Interviewer: What is the target, and where is its site?

Designer: It is a HicB family protein. The site spans strands, loops and a helix that mixes hydrophobic and acidic side chains. Structures and binding effects here are all inferred by computation, not observed.

Interviewer: The target sequence is: MKTFTFKAVVEKDDGKWVAYVAELRDKGGATWGDTREEAIRNLEEVIRLLLEDMEECGELNLFEEKLRKKGVKISLEPFISVTV

The starting antibody Fv, numbered sequentially along each chain, is: VH: QVQLQESGPGLVKPSETLSLTCTVSGGSITSLMYSWGWIRQPPGKGLEWIGSIYHDGTTYYNPSLKSRVTISVDTSKNQFSLKMNSMTAADTAVYYCARESSGYSKNGNYEASIPFDYWGQGTLVTVSS VL: QSALTQPPSVSGAPGQRVAISCTGSSANVSPRSIFHWYQQLPRTAPKLLIYGSSVRPSGVPDRFSGSQSGTSASLVITGLQPEDEADYFCQSTRLSTQITVFGTGTKVTVL

Modelled complex:
Amino acid sequence: MKTFTFKAVVEKDDGKWVAYVAELRDKGGATWGDTREEAIRNLEEVIRLLLEDMEECGELNLFEEKLRKKGVKISLEPFISVTV
Amino acid sequence: QVQLQESGPGLVKPSETLSLTCTVSGGSITSLMYSWGWIRQPPGKGLEWIGSIYHDGTTYYNPSLKSRVTISVDTSKNQFSLKMNSMTAADTAVYYCARESSGYSKNGNYEASIPFDYWGQGTLVTVSS
Amino acid sequence: QSALTQPPSVSGAPGQRVAISCTGSSANVSPRSIFHWYQQLPRTAPKLLIYGSSVRPSGVPDRFSGSQSGTSASLVITGLQPEDEADYFCQSTRLSTQITVFGTGTKVTVL
């Protein structure tokens, strides 16, 4: 069981709410919703599916190493935590 | 309603660079809800995805074309562009631009990777000496 | 390889049912891949027909339906009509790489 914690960006855009994380932009990692809360829930689901796909393809360990090499970052908010 | 229009030369000489632009109207290119793609279709053949770009510059390429393709965005003109180097006769095709959605539908269902929902009319590019 | 496999052609009489298969390989799809379908009438741009494996956009008749099992997808047309004569392409995007692949295309002929 692994838990990943990301700093999420959540922005209002043309009557919708867009959510993404910087660490996953090269893999898509963006979504939207009709409310801020919906966009955040959708982002958690997108991230879960991305991590599960990487695990099934044997790429998750490389992604974990890439995250560790970026170091520890202190961020205020918001955070998305995903367990796989 | 969103509309896309390809523009650029219809004839390119072998070994030269193709340069196409897609102009988006009826909607803004500056949203991460959408990415903007280039797809081509050789006459009488199937569709081949070339690549897609978000307005923040994040870009994805077909691996078989990546070495000679550049996709870029100009948000001030609401446009995105394709450059493809080293053109050959095999690159003769209709070139389309299209919009792709990165969003989900609501109601707790993951139904919604909405792919290319709006397409330009296409522009024929012929590679000939 | 870069294409999803579809039969080159299928045919049916008006009112009948046709089905089009779309099969990926481990090189271009994963179990998480989602399939989409496009209709292309002669000399026109493709039109989105089915997305998310089974969802019809507004304006697409309910005689079109899609389904997915693993790395394969199917488009079914019931009550076949003459205007359904077109080329049909499937598409999949690999979630973790964002690489998009189209199918080889299927010509539907209405007899």
């Amino acid at each position: 069981m692994k838990t990943f914690t990301f700093k999420a960006v959540v922005e209002k855009d043309d009557g919708k709410w867009v959510a993404y994380v910087a660490e996953l932009r090269d893999k898509g990692g963006a979504t939207w919703g009709d409310t801020r809360e919906e966009a955040i829930r959708n982002l958690e689901e997108v991230i879960r599916l991305l991590l599960e796909d990487m695990e099934e393809c044997g790429e998750l360990n490389l992604f974990e190493e890439k995250l560790r090499k970026k170091g520890v970052k202190i961020s205020l908010e918001p955070f998305i935590s995903v367990t796989v | 309603q969103v509309q896309l229009q390809e523009s650029g030369p219809g004839l390119v000489k072998p070994s030269e660079t193709l340069s196409l632009t897609c102009t988006v109207s009826g909607g803004s290119i500056t949203s991460l809800m959408y990415s903007w793609g280039w797809i081509r279709q050789p006459p009488g053949k199937g569709l081949e995805w070339i690549g897609s770009i978000y307005h923040d510059g994040t870009t994805y390429y077909n691996p078989s074309l990546k070495s000679r393709v550049t996709i870029s965005v100009d948000t001030s003109k609401n446009q995105f562009s394709l450059k493809m180097n080293s053109m050959t006769a095999a690159d003769t095709a209709v070139y389309y631009c299209a919009r792709e959605s990165s969003g989900y539908s609501k109601n707790g269902n993951y139904e919604a990777s909405i792919p290319f929902d709006y397409w330009g009319q296409g522009t024929l590019v012929t590679v000939s000496s | 390889q870069s294409a999803l496999t579809q039969p080159p052609s299928v045919s049916g009489a008006p009112g009948q049912r046709v089905a089009i298969s779309c099969t990926g390989s481990s090189a271009n799809v994963s179990p998480r891949s989602i399939f989409h379908w496009y209709q292309q009438l002669p000399r026109t741009a493709p039109k989105l027909l089915i997305y998310g494996s089974s969802v019809r956009p507004s304006g697409v008749p309910d005689r079109f339906s899609g389904s997915q099992s693993g790395t394969s997808a199917s488009l079914v047309i019931t009550g076949l009509q003459p205007e359904d004569e077109a080329d049909y392409f499937c598409q999949s995007t690999r979630l973790s790489t964002q690489i998009t692949v189209f199918g080889t295309g299927t010509k539907v002929t209405v007899l």

The first round is heavy-chain p.Thr58Ser/light-chain p.Ser96Arg. Thr58 rests against target Arg25, and Ser96 hydrogen-bonds to target Asp53. Would this make the binder better?

Designer: Probably not; it looks worse, so the start stands. No reliable binding arrangement emerges, leaving the cause unclear.

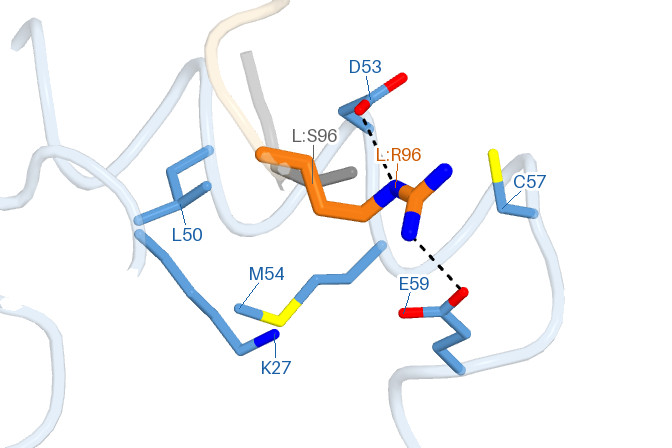
Light-chain p.Ser96Arg near target Asp53 and Glu59, with the old side chain gray, the new orange and target residues blue. Here and below, any dashes link polar atoms that lie close in one sampled model; the description keeps to bonds found in a majority of the models.

Interviewer: Next is heavy-chain p.Ala112Tyr/light-chain p.Ser96His. Ala112 has no lasting contact, while Ser96 holds target Asp53. Worth it?

Designer: Probably, yes. A gain is predicted, and both are kept. Tyr112 hydrogen-bonds to the target's Gly28 backbone and meets its Val46 and Leu50. His96 retains target Asp53, adds a hydrogen bond to Glu59 and lies against Met54 and Cys57. Both rings plausibly fill unused space.

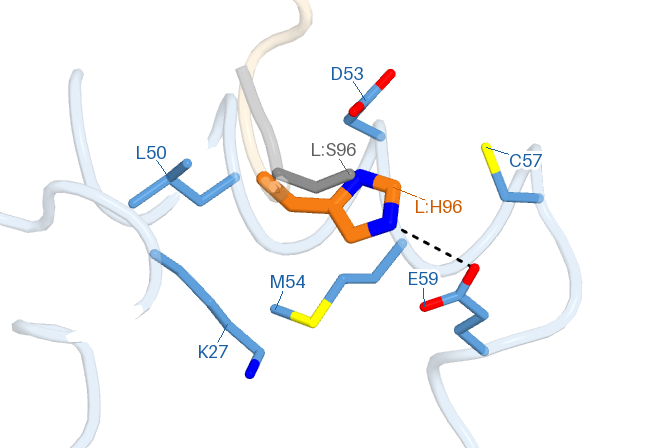
Light-chain p.Ser96His beside target Asp53, Met54, Cys57 and Glu59.

Interviewer: Take heavy-chain p.Met33Arg/p.Tyr60Phe/p.Ser105Lys. On the target, Met33 touches Lys16 and Trp32, Tyr60 hydrogen-bonds to the Arg25 and Gly28 backbone, and Ser105 grazes Asn42. True or false: this costs binding.

Designer: False; predicted binding rises, and all three carry forward. Arg33 forms a salt bridge with target Asp13 while lying against Lys16, Val18 and Trp32. Phe60 gives up the hydrogen bonds but touches target Asp26 and Lys27; Lys105 brushes target Asp34. Added positive charge may suit these acids, though no replacement is isolated.

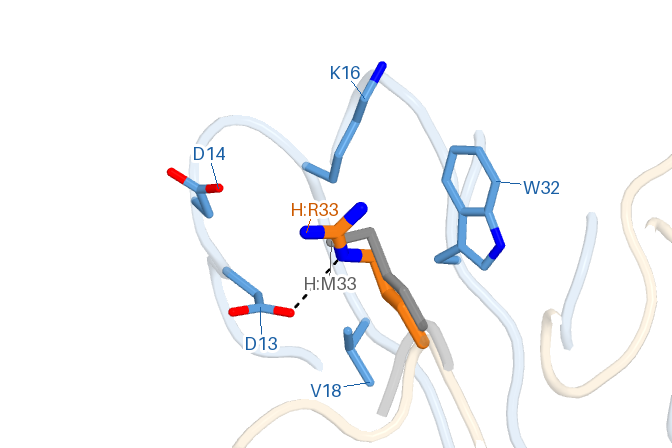
Heavy-chain p.Met33Arg among target Asp13, Lys16, Val18 and Trp32.

Interviewer: In heavy-chain p.Glu111Gln/light-chain p.Pro31Arg, Glu111 starts without stable contact and Pro31 against target Glu56. Does the variant retain less affinity than the best design so far?

Designer: No, about the same is predicted, so neither is adopted. Gln111 stays unengaged. Arg31 pairs with target Glu56, but light-chain Arg32 stops leaning on target Asp53, perhaps offsetting that.

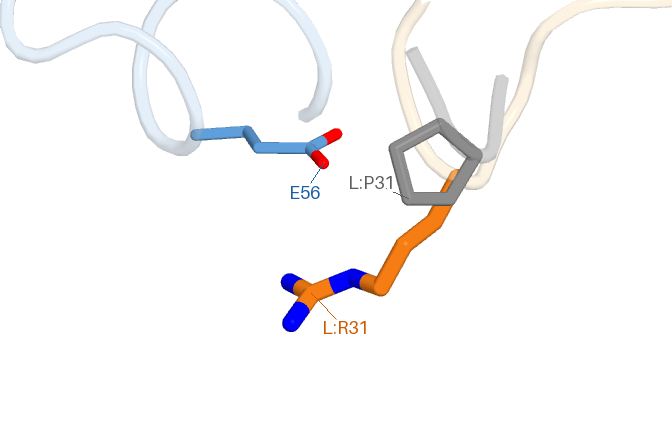
Light-chain p.Pro31Arg beside target Glu56.

Interviewer: Heavy-chain p.Arg33Tyr/light-chain p.Ser30Val alters the partners of target Asp13 and Asp53, respectively. Would it improve the binder?

Designer: Probably not; it looks far worse and is dropped. Tyr33 keeps the packing without the salt bridge, and Val30 cannot make serine's hydrogen bond. Leaving those acids less satisfied probably hurts.

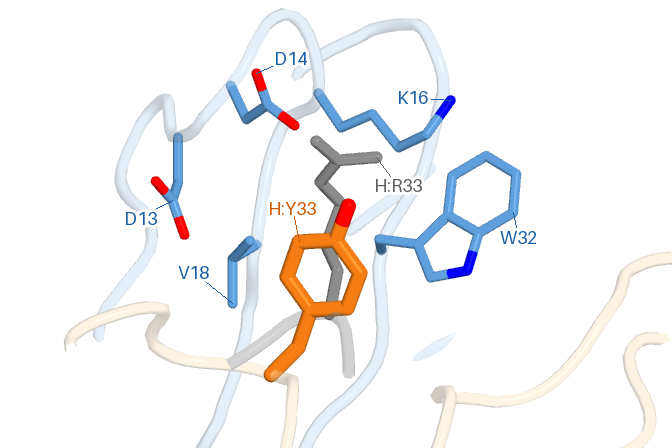
Heavy-chain p.Arg33Tyr near target Asp13, Val18 and Trp32.

Interviewer: Consider heavy-chain p.Tyr104Arg/light-chain p.Ser30Lys/p.Pro31Asp. Tyr104 skims target Thr31 and Asn42, Ser30 bonds to target Asp53, and Pro31 touches target Glu56. Worthwhile?

Designer: Probably not; binding is predicted to fall, so they are discarded. Arg104 gains salt bridges to target Asp34 and Glu38, but Lys30 trades its hydrogen bond for contact with target Cys57. Asp31 disengages, possibly repelled by target Glu56. The light-chain losses may outweigh the gain.

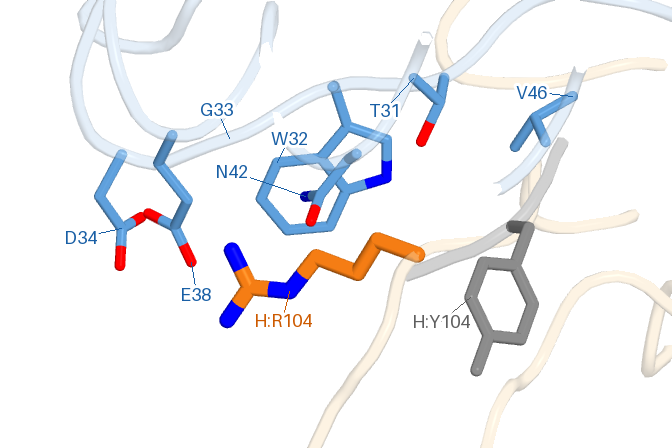
Heavy-chain p.Tyr104Arg near target Trp32, Asp34 and Glu38.

Interviewer: Now heavy-chain p.Tyr54Glu/light-chain p.Arg94Lys. Tyr54 grazes target Arg25, and Arg94 forms a salt bridge with target Asp53. True or false: binding suffers.

Designer: True, with a large predicted loss; neither stays. Glu54 pairs with target Arg25, but Lys94 leaves target Asp53, and heavy-chain Leu32 slips off target Tyr20. Lysine may lack the reach and shape of arginine's guanidinium group.

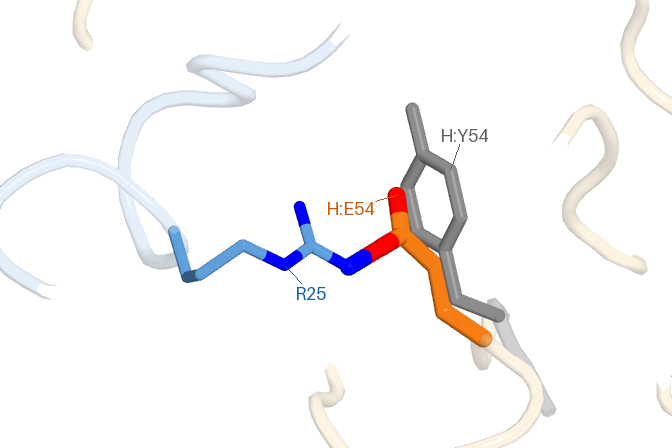
Heavy-chain p.Tyr54Glu beside target Arg25.

Interviewer: With heavy-chain p.Leu32Phe/p.Tyr104Trp, Leu32 starts against target Tyr20 and Arg25, and Tyr104 only skims Thr31 and Asn42. Is less affinity retained?

Designer: Yes, less is predicted, and the pair is rejected. Phe32 keeps leucine's partners, and Trp104 reaches target Val46 and bonds through its backbone to target Thr31. However, heavy-chain Arg33 loses its salt bridge to target Asp13, perhaps displaced by the added bulk.

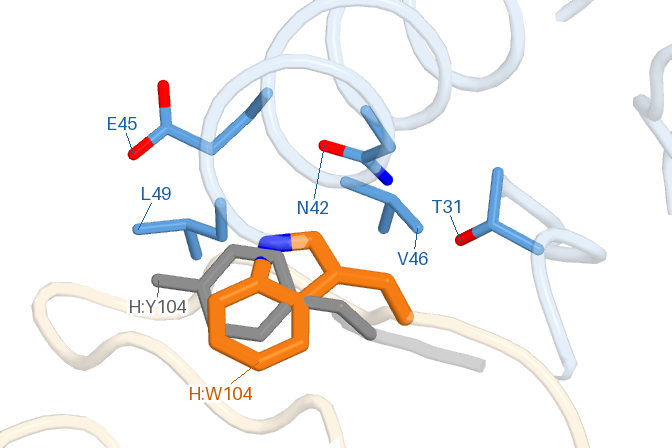
Heavy-chain p.Tyr104Trp near target Thr31 and Val46.

Interviewer: Heavy-chain p.Tyr104Ser/light-chain p.Pro31Arg revisits that lightly engaged tyrosine and the proline against target Glu56. Would the binder be better?

Designer: Probably not; it looks unchanged, so neither is taken. Ser104 hydrogen-bonds to target Asn42 and the Trp32 backbone, and Arg31 again pairs with target Glu56. The tyrosine ring seems dispensable, and new polar bonds may merely replace bonds to water.

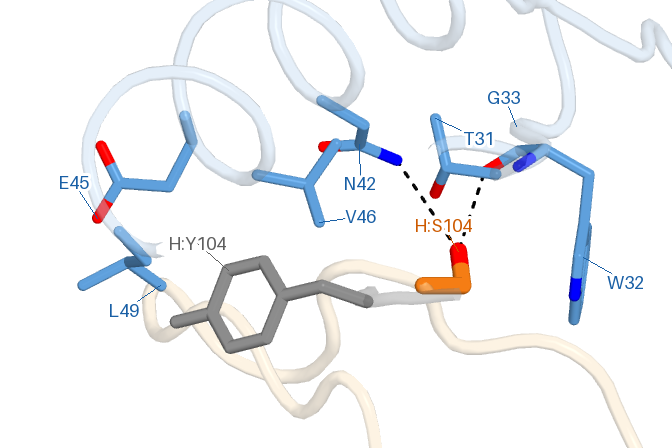
Heavy-chain p.Tyr104Ser near target Trp32 and Asn42.

Interviewer: How about heavy-chain p.Glu100Arg/p.Glu111Leu? Neither glutamate touches the target consistently. Worth doing?

Designer: Probably, yes. Binding is predicted to improve, and both join the best design so far. Neither new residue makes lasting contact, although heavy-chain Leu32 gains target Ala30 and the light-chain Leu95 backbone bonds to target Asp53. Reduced repulsion or a reshaped loop could be responsible, but removing the charge at 111 in round four brought no evident gain.

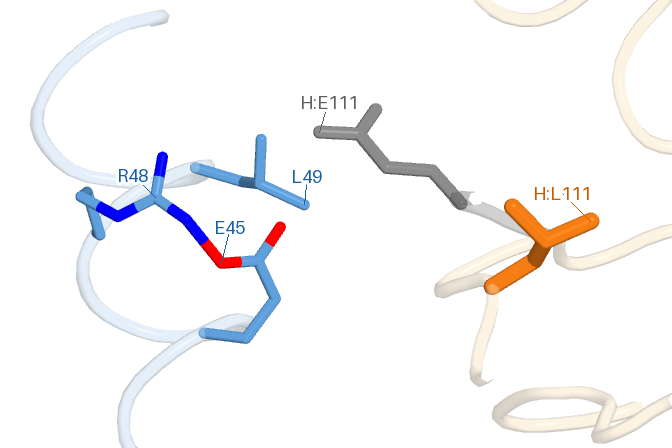
Heavy-chain p.Glu111Leu near target Glu45, Arg48 and Leu49.

Interviewer: Next, heavy-chain p.Tyr110His/light-chain p.Arg32Ser. Tyr110 hydrogen-bonds to target Thr31 and covers Asn42 and Val46; Arg32 forms salt bridges with target Glu52 and Glu56. True or false: this weakens binding.

Designer: True; the predicted loss is large, and both are dropped. His110 disengages, Ser32 just brushes target Leu49, and the binder shifts, losing its salt bridge to target Asp13. The shorter side chains apparently cannot anchor it on the helix.

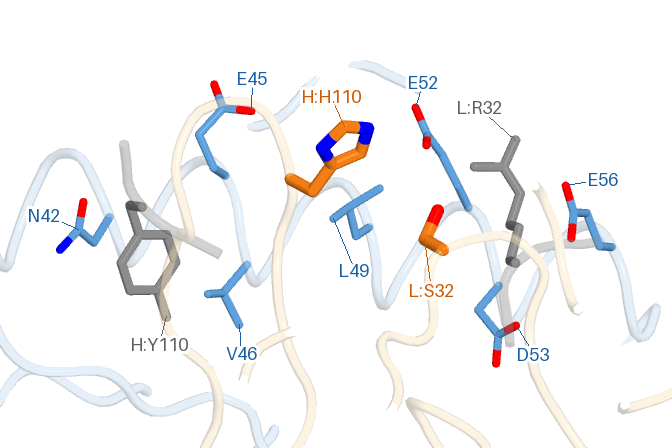
Light-chain p.Arg32Ser and heavy-chain p.Tyr110His near target Val46, Leu49, Glu52 and Glu56.

Interviewer: Heavy-chain p.Ser35Gln/light-chain p.Asn28Asp/p.Ser53Gly changes residues with no persistent target contact. Does it retain less affinity?

Designer: No, it is predicted to hold about the same, and is not carried forward. The new residues also stay clear, and small contact gains and losses elsewhere seem to cancel.

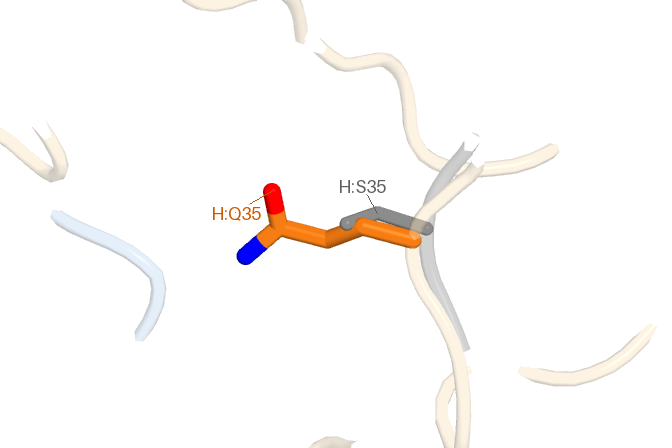
Heavy-chain p.Ser35Gln, with no target residue close enough to draw.

Interviewer: In heavy-chain p.Gly103Ser/light-chain p.Leu95Lys, the old residues bond through their backbones to target Trp32 and Asp53, respectively. Would this help?

Designer: Probably not; it looks much worse and is set aside. There is no dependable placement from which to read contacts. Glycine may permit a necessary loop shape, or lysine may fit poorly near the helix's leucines.

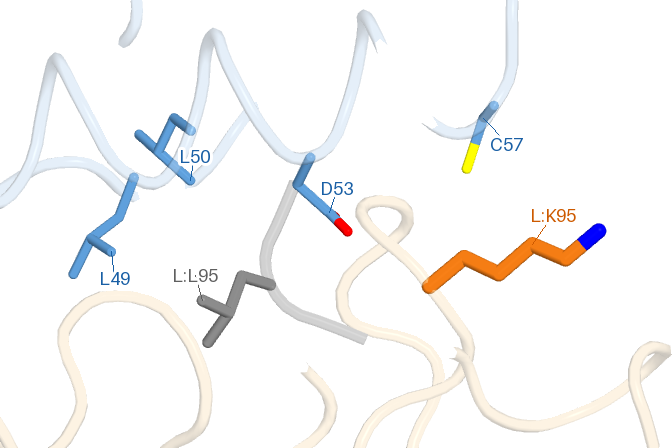
Light-chain p.Leu95Lys, laid onto the earlier design's pose, near target Leu49, Leu50 and Asp53.

Interviewer: Consider heavy-chain p.Ser31Arg/p.Gly103Trp. Ser31 hydrogen-bonds to target Asp13, and Gly103 to target Trp32. Worth it?

Designer: Probably not; binding is predicted to fall sharply, so neither stays. Arg31 pairs with target Asp13 and Asp14, and Trp103 reaches target Val46, Leu49 and Leu50. Yet the Trp32 bond goes, and heavy-chain Leu32 and Arg33 lose packing. Both variants lacking Gly103 fare badly, suggesting glycine matters, though each carries another replacement.

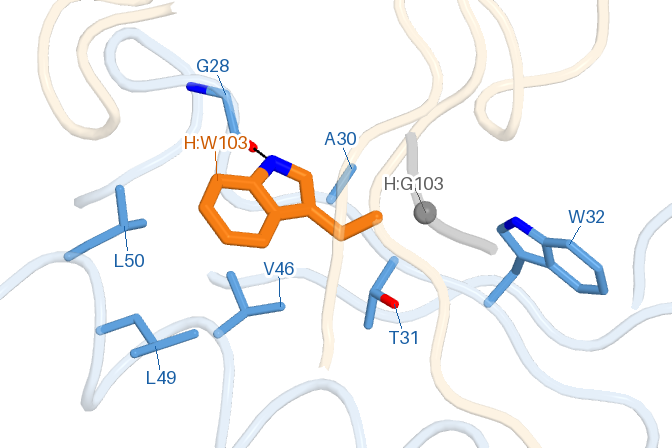
Heavy-chain p.Gly103Trp among target Thr31, Trp32, Val46, Leu49 and Leu50.

Interviewer: Take heavy-chain p.Arg33Gly/p.Tyr104Trp. Arg33 holds target Asp13, Lys16, Val18 and Trp32, while Tyr104 now grazes Trp32. True or false: this costs binding.

Designer: True, a loss is predicted, and the pair is dropped. Gly33 scarcely reaches the target. Trp104 touches target Gly28 and Val46, but the binder shifts and heavy-chain Leu32 loses its previous partners. Those tryptophan contacts probably cannot make up for a loosened grip on the strands.

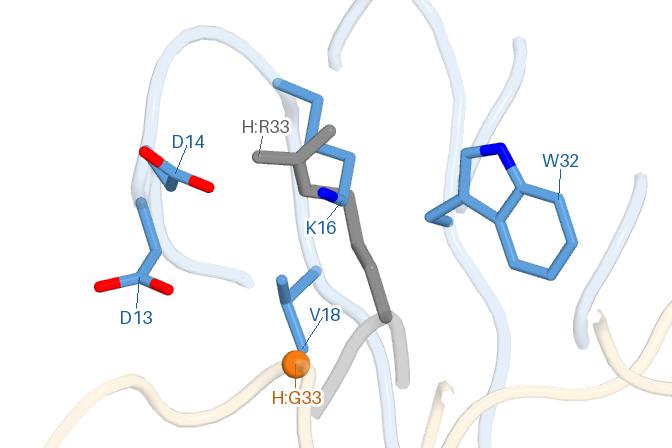
Heavy-chain p.Arg33Gly near target Asp13, Val18 and Trp32.

Interviewer: Which design is best overall?

Designer: The one from round ten, predicted to bind far better than the start, with a confidently modelled interface. It carries heavy-chain p.Met33Arg/p.Tyr60Phe/p.Glu100Arg/p.Ser105Lys/p.Glu111Leu/p.Ala112Tyr and light-chain p.Ser96His.

Its sequence is: VH: QVQLQESGPGLVKPSETLSLTCTVSGGSITSLRYSWGWIRQPPGKGLEWIGSIYHDGTTFYNPSLKSRVTISVDTSKNQFSLKMNSMTAADTAVYYCARRSSGYKKNGNYLYSIPFDYWGQGTLVTVSS VL: QSALTQPPSVSGAPGQRVAISCTGSSANVSPRSIFHWYQQLPRTAPKLLIYGSSVRPSGVPDRFSGSQSGTSASLVITGLQPEDEADYFCQSTRLHTQITVFGTGTKVTVL

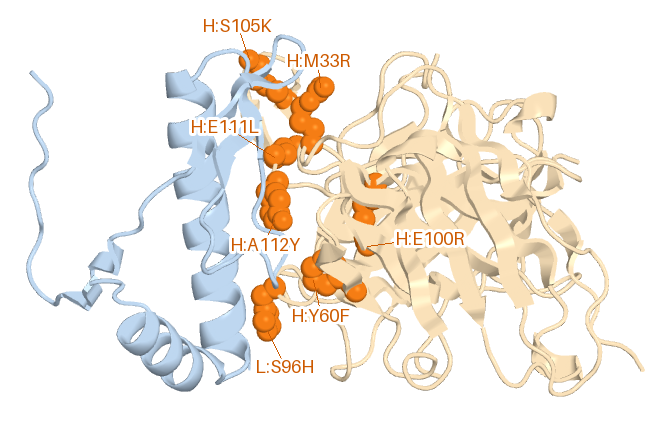
The whole final complex, with the target pale blue, the binder pale orange and side chains that differ from the start as orange spheres.

Interviewer: What does this target want from a binder?

Designer: The predictions favor well-placed positive charges and hydrogen-bond donors facing its acids. Light-chain Arg32 serves target Glu52 and Glu56, while light-chain Arg94 and His96 serve Asp53, with the histidine also reaching Glu59. Heavy-chain Ser31 and Arg33 hold target Asp13, and heavy-chain Lys105 ends up paired with Asp34 and Glu38. Target Arg25 takes an acid, heavy-chain Asp56.

They also favor heavy-chain tyrosines at 110 and 112 over the helix around target Val46, Leu32 on the strands, Phe60 against the loop and glycine at 103. They argue against shortening the anchoring arginines, disturbing light-chain Ser30 or Leu95, and putting tryptophan at heavy-chain 103 or 104. Since replacements come in groups, individual credit is uncertain, but new salt bridges do not reliably improve predicted binding, particularly when established contacts give way.